# Substitutions in a minibinder against a phage tail protein

Target, a phage tail protein (possibly a single domain): MYPDREVFPLDKITIYSADKSRSITLPRVRDIEVGAEEESKTVTMASGKTVKDILGYRTNITAVWDWIPADLVTELLNLLKTGAFLWVEYPAPDGSNAGFFSIEYPTLSVFCYHSGIPVWHDMTLSMTAQEVTIT

Starting minibinder: NRNYYLKRRGGSKKAPPGMSQEYQDRAVSLILQSAATDDDEEFDRLYEEIERTLDEAAEAAAQ

Modelled complex:
Amino acid sequence: MYPDREVFPLDKITIYSADKSRSITLPRVRDIEVGAEEESKTVTMASGKTVKDILGYRTNITAVWDWIPADLVTELLNLLKTGAFLWVEYPAPDGSNAGFFSIEYPTLSVFCYHSGIPVWHDMTLSMTAQEVTIT
Amino acid sequence: NRNYYLKRRGGSKKAPPGMSQEYQDRAVSLILQSAATDDDEEFDRLYEEIERTLDEAAEAAAQ
């Protein structure tokens, strides 16, 4: 008998404060791109031969949301101030993944002002993994 | 460099120019509900309603 599993939302991102005492789970993304950039070093030997040493892969995430209420953006920005690298849980082709990321200040567009409060549109969040993954 | 991505199909519509206050209130109410729900089925239904509301708003503004 297999244990019960909680169904993990494949298109939600959760960001934790630096001490992990607080978190925000953002609404489902419109688009998310998870990439890995190769970290390598190329050395030219005395013979002239070039040798490539692959150090690993660094994860980059770019995510876009359709609409985000102002209070969620405020909460996100306050959480981002807690540290330079934050624990992020994100969807990946093999289910879910997590790690420490440097998170850039989001770019935002205004959908409309409702009672003087903006409703944000096209919020874009870019994140770069703190560590290189060796495989 | 190696990249792959996970992408939801479909996209949100922009606020149509000249959208009436009535349509704006309806769309914003649905947007707030979509941001508050943890239920995937409810989220999808709300998304469809938002897009339908924006389509209606655009048609009304074009009249």

All structures and binding effects described here are computed, not measured.

## 1. N1->L + M19->K + Q21->R

In the N1->L + M19->K + Q21->R variant, predicted recognition of the target is far poorer than in the starting design, which remains the parent. Binder N1 originally rests against target E37, Q21 grazes target H114, and M19 has no stable partner. The variant cannot be placed reliably, and these few contacts do not explain why.

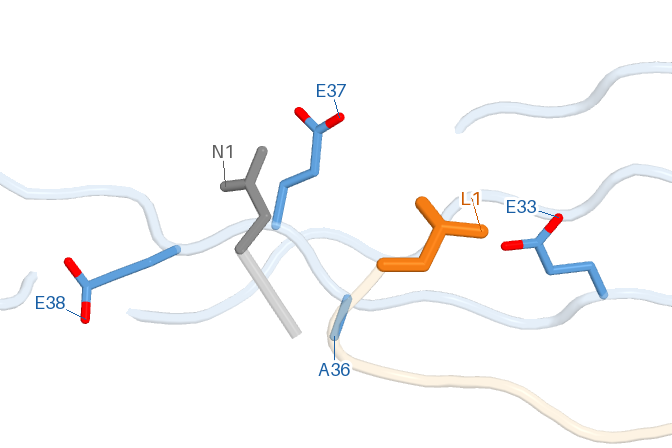
N1->L overlaid on the parent's pose near target E33, A36, E37 and E38, with the old side chain gray, the new one orange and target residues blue. Dashes in these pictures mark polar contacts in a single prediction; the text counts only contacts that most of the models share.

## 2. K14->Y + I31->P + D44->E

With K14->Y + I31->P + D44->E, the binder is expected to bind far less tightly, and no dependable pose emerges. In the parent, I31 sits against target W67, F111 and V119, D44 pairs with target R28, and K14 is peripheral. Proline could disrupt helix 1 at this hydrophobic contact, although its effect is not isolated.

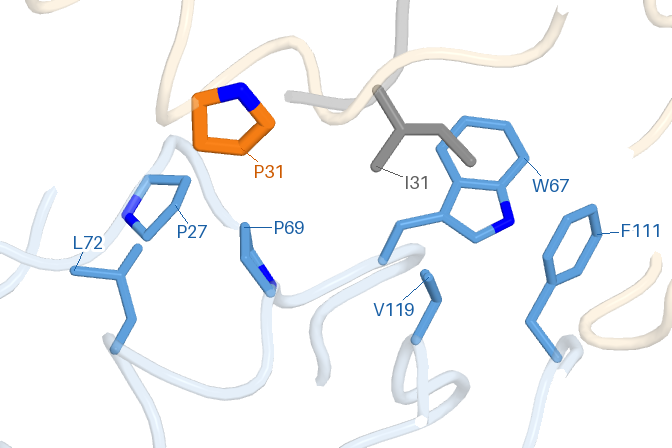
I31->P overlaid on the parent's pose near target W67, P69, F111 and V119.

## 3. D40->N

If D40->N goes ahead, the parent is predicted to be roughly matched as a binder, so it is retained. In helix 2, D40 makes a backbone hydrogen bond with target R28, whereas neutral N40 only brushes target R5 and R28. Binder R8 also loses its salt bridge to target D11, but moves away from the like-charged R28, which may compensate.

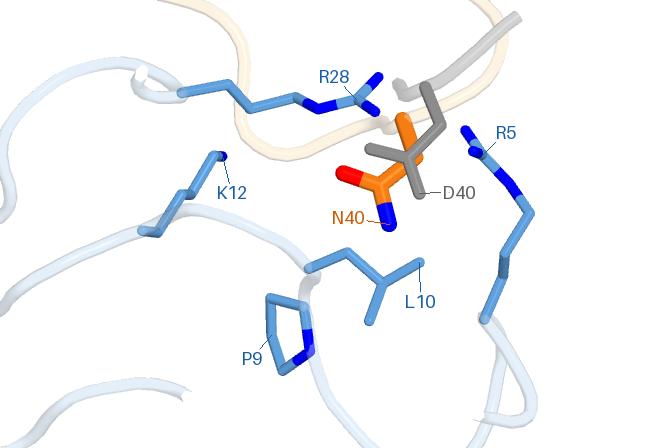
D40->N beside target R5, K12 and R28.

## 4. Q24->E

Introduced into the binder, Q24->E improves the predicted affinity, and the variant becomes the parent. In helix 1, Q24 contacts target C112 and hydrogen-bonds to the backbone of target Y113. E24 gives up that bond and lies against both C112 and target H114. A carboxylate may suit the neighboring histidine better than an amide does.

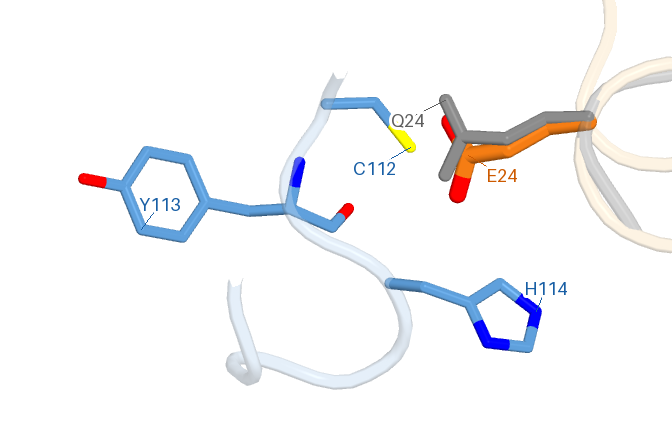
Q24->E beside target C112, Y113 and H114.

## 5. D40->N

Tested on the new parent, D40->N is predicted to come out about level and is not kept. Here D40 forms a salt bridge and a backbone hydrogen bond with target R28, while N40 instead leans on target L10. The negative charge therefore appears dispensable.

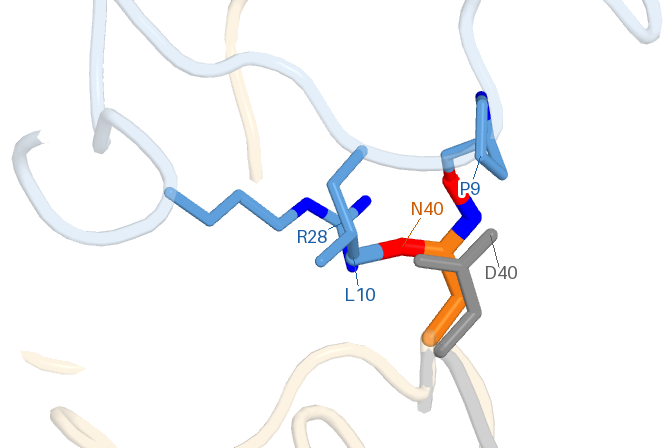
D40->N beside target P9, L10 and R28.

## 6. E24->A

Judged against the parent, the E24->A variant has a looser predicted hold on the target. Glutamate spans target C112 and H114, but alanine scarcely reaches C112. Added contacts from binder D25 and D38 apparently cannot replace the long acidic side chain.

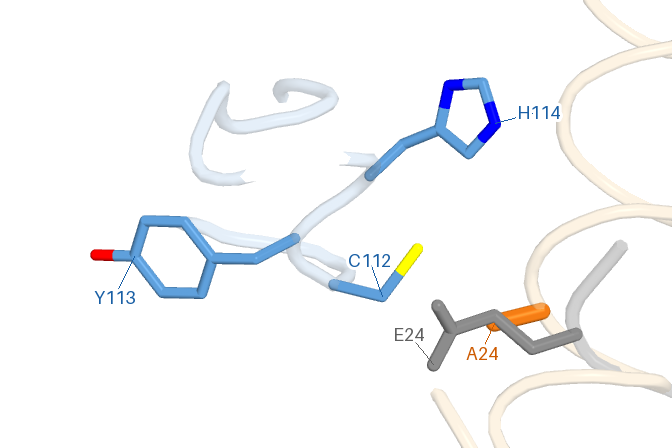
E24->A beside target C112, Y113 and H114.

## 7. K14->P

In the K14->P variant, predicted recognition is essentially intact, and the parent stays. Loop residue K14 only skims target F111 and H121, whereas P14 rests on H121. Binder A15 gains a backbone hydrogen bond with F111, and E24 replaces D25 as the hydrogen-bond partner of target H114. This loop position seems to tolerate proline's rigidity.

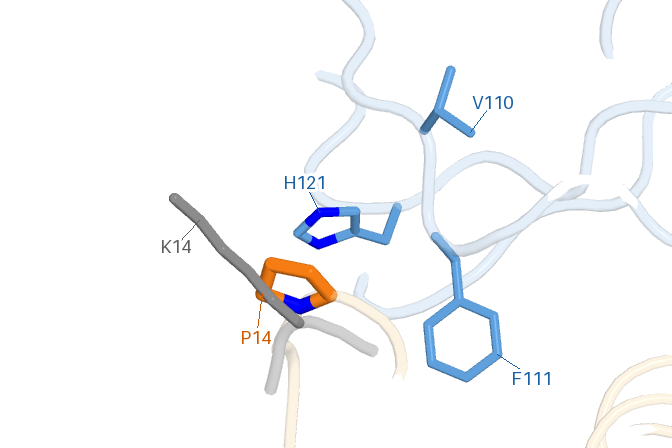
K14->P beside target V110, F111 and H121.

## 8. N1->K + R8->E + G11->Y

With N1->K + R8->E + G11->Y, the binder is expected to bind about as tightly, and none is adopted. Strand position 8 swaps a salt bridge with target D11 for one with target R5, keeping its backbone bond to target R30. Y11 adds backbone hydrogen bonds and contacts with target W67 and F111, largely absent with glycine. However, K1 leaves target E37 and binder R2 loses its backbone bond to target A36, so gains and losses may cancel.

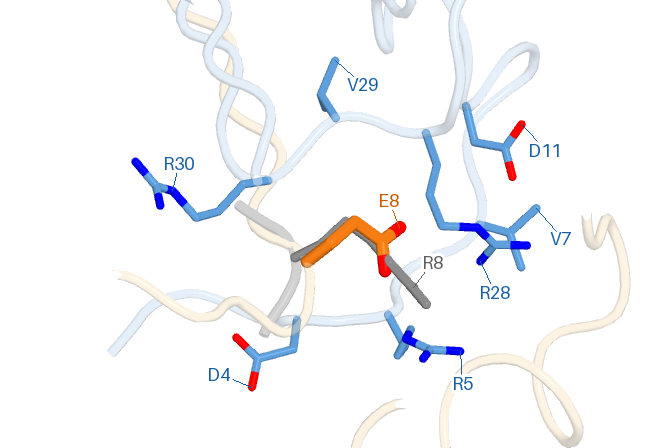
R8->E beside target R5, D11, R28 and R30.

## 9. V28->L

If V28->L goes ahead, the parent is predicted to remain by far the better binder. In helix 1, V28 fits against target H114 and V119; with leucine, the complex has no trustworthy pose. Both side chains are hydrophobic, so the likely problem is leucine's extra length in a confined space.

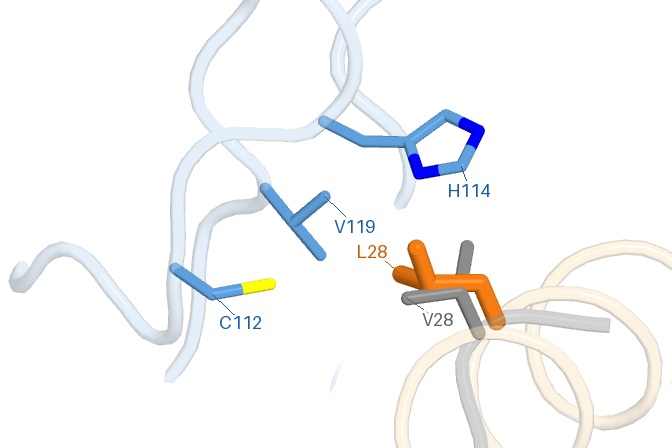
V28->L beside target C112, H114 and V119.

## 10. K13->R + E24->Q + S29->R

Together, K13->R + E24->Q + S29->R compromise the computed affinity. Binder position 13 remains marginal near target F111 and H121, and position 29 still has no steady partner. Q24 regains its bond to the target Y113 backbone but leaves target H114. This reversal of variant 4 is a plausible cause, though the other substitutions may contribute.

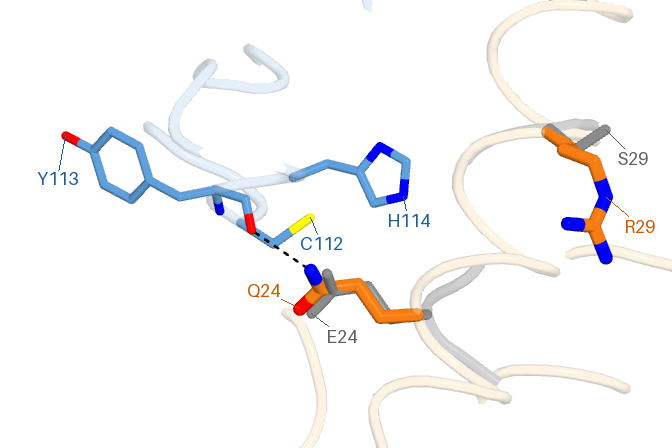
E24->Q and S29->R with target C112, Y113 and H114.

## 11. D25->Q

If D25->Q is tested, it should come out behind the parent in predicted binding. D25 in helix 1 hydrogen-bonds to target H114, whereas the longer, neutral Q25 merely lies against it. Binder E24 also loses its H114 contact, suggesting that this histidine is better served by an acidic partner.

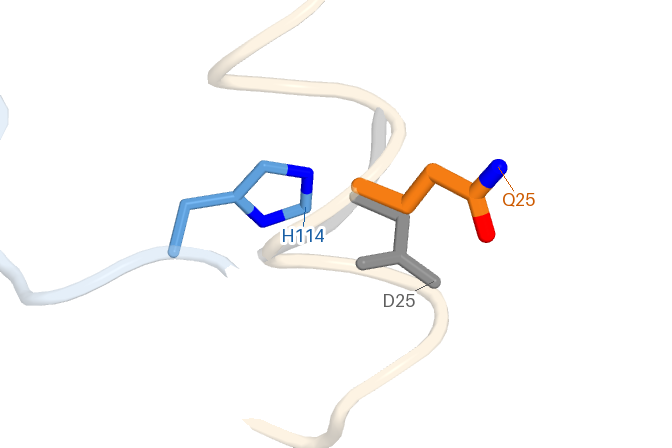
D25->Q beside target H114.

## 12. I31->F

Relative to the parent, the modelled hold of the I31->F variant is looser. Both side chains meet target W67, F111 and V119, but with phenylalanine, binder E24 loses contact with target H114 and D25 loses its hydrogen bond there. The larger ring may shift helix 1.

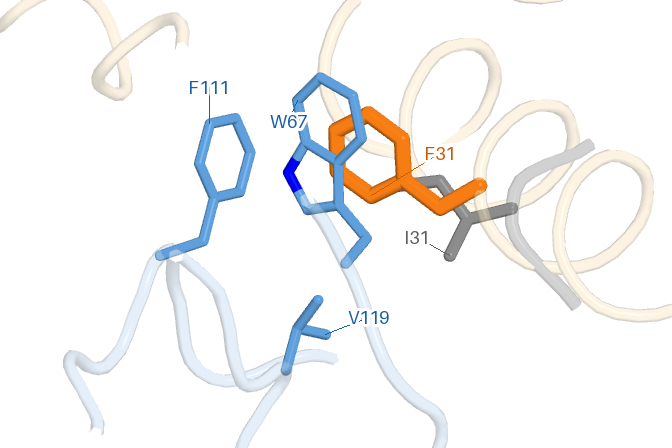
I31->F beside target W67, F111 and V119.

## 13. R9->E

In the R9->E variant, computed recognition is about the same, so the parent is kept. Loop residue R9 has no persistent contact, and E9 only fleetingly meets target R30 and D66. Charge probably matters little at so peripheral a position.

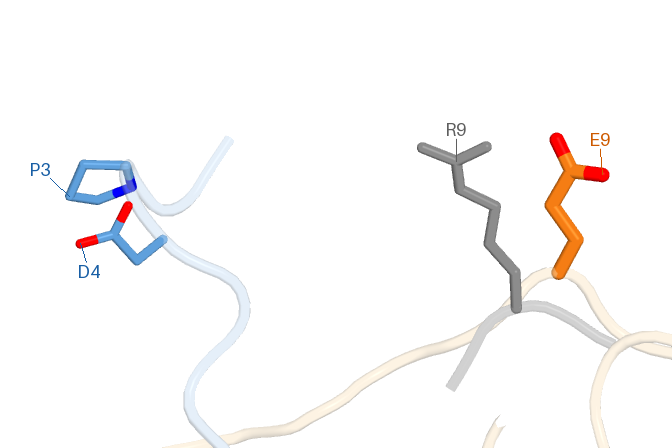
R9->E near target P3 and D4.

## 14. L54->I

With L54->I, the binder is expected to bind more tightly, and this variant becomes the parent. In helix 2, L54 contacts target F111, while I54 reaches both F111 and target W67. Branching nearer the backbone may fit this aromatic pair better. Binder K13 also gains a backbone hydrogen bond with W67, and E24 takes over from D25 in bonding to target H114.

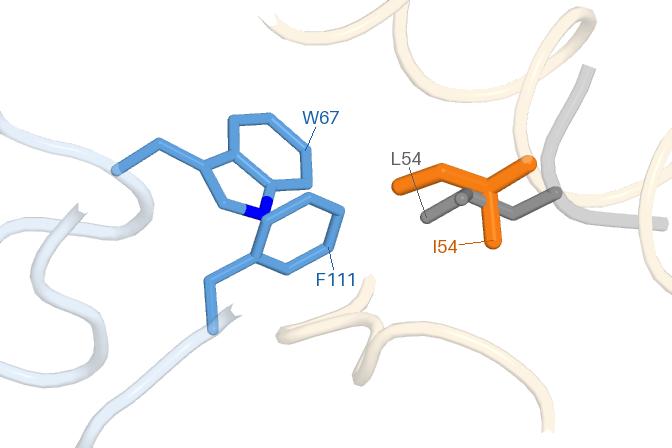
L54->I beside target W67 and F111.

## 15. T37->Q

If T37->Q goes ahead, the parent is predicted to stay the better binder. Between the helices, T37 grazes target K12, and Q37 adds only a glancing contact with target R28. Elsewhere, binder S12 loses hydrogen bonds to target R30 and H121 as neighboring loop residues gain others. The local contacts do not account for the decline.

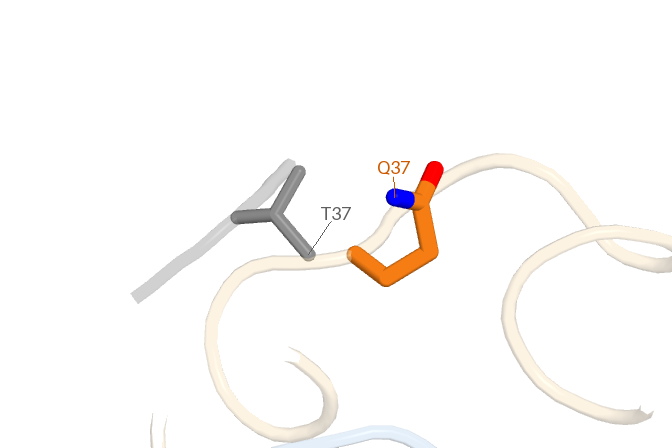
T37->Q, with no target residue close enough to be drawn.

## 16. S34->Q + D40->N + F43->I

Introduced together, S34->Q + D40->N + F43->I greatly improve the predicted affinity, and all three are carried forward. Q34 lightly touches target W67, where serine had no stable contact. N40 hydrogen-bonds to target R28 in place of the salt bridge, and the smaller I43 keeps phenylalanine's contact with R28. Binder R8 and G11 gain backbone hydrogen bonds, while S12 loses several bonds.

D40->N alone made little difference in earlier parents, so the gain may come from the other substitutions or from the combination.

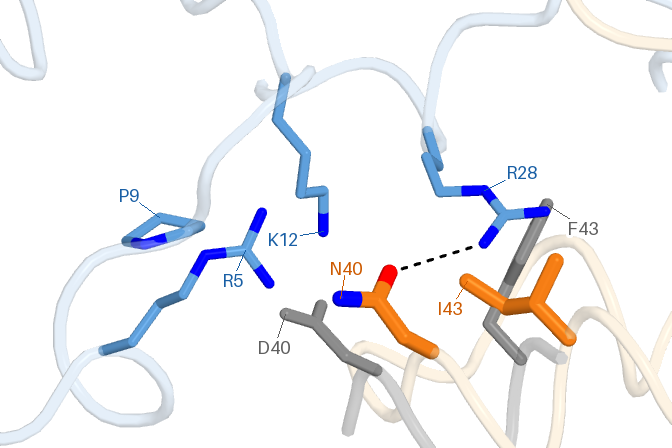
D40->N and F43->I beside target R5, P9, K12 and R28.

## 17. S12->R + D25->E + A36->E

If S12->R + D25->E + A36->E is tested, it should fall behind the parent in predicted binding. Binder position 12 trades backbone hydrogen bonds with target W67 and H121 for a salt bridge to target D31, approaching the like-charged target R30. Binder K13 loses its salt bridge to target D122. E25 meets target H114 more fully, and position 36 remains unengaged. The disturbed loop is a plausible, unisolated cause.

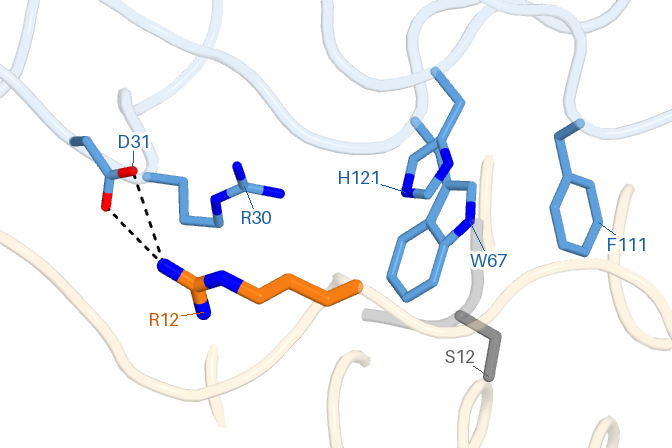
S12->R beside target R30, D31, W67 and H121.

## 18. L6->G

Judged against the parent, the L6->G variant's predicted hold is far looser. In the binder's strand, L6 contacts target D11 and I32 and pairs with the I32 backbone. Glycine keeps none of this, and binder Y4 also loses target V34 and P91. Removing the side chain and adding flexibility probably undoes the strand pairing.

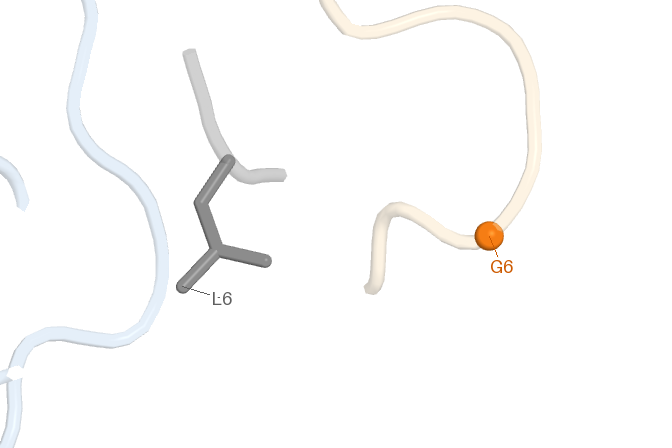
L6->G with the parent overlaid on the variant's pose and no target residue near enough to draw.

## Final design and target preferences

The best design is variant 16, carrying Q24->E + S34->Q + D40->N + F43->I + L54->I. It has a confidently modelled interface and is predicted to bind far better than the starting design.

Final sequence: NRNYYLKRRGGSKKAPPGMSQEYEDRAVSLILQQAATDDNEEIDRLYEEIERTIDEAAEAAAQ

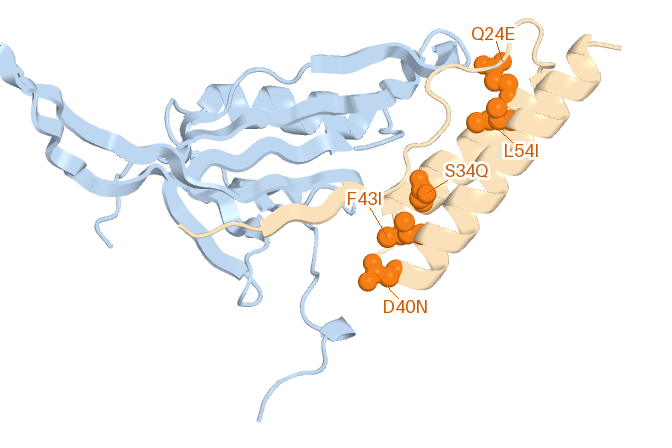
The final complex, with the target pale blue, the binder pale orange and side chains that differ from the start as orange spheres.

The predictions favor a binder strand whose Y4, L6 and R8 pair with the backbone of target V34, I32 and R30, with a substantial hydrophobic side chain at position 6. The following loop adds backbone bonds to target D66, W67, F111 and H121, and tolerates changes at binder positions 9 and 14.

Around target W67, F111 and V119, they favor closely fitting aliphatic residues, namely binder V28, I31 and I54, with Y47 and I50 also covering W67. Target H114 is best met by glutamate at binder position 24, with aspartate preferred to glutamine at 25. Target R28 is engaged by binder N40, I43 and D44, a set favored together with Q34, and needs no charge at position 40.

The predictions argue against glycine at binder position 6, a shortened or neutral residue at 24, and extra bulk at 28 or 31. Proline at 31 and arginine at 12 are also suspect, although each appears only in combination.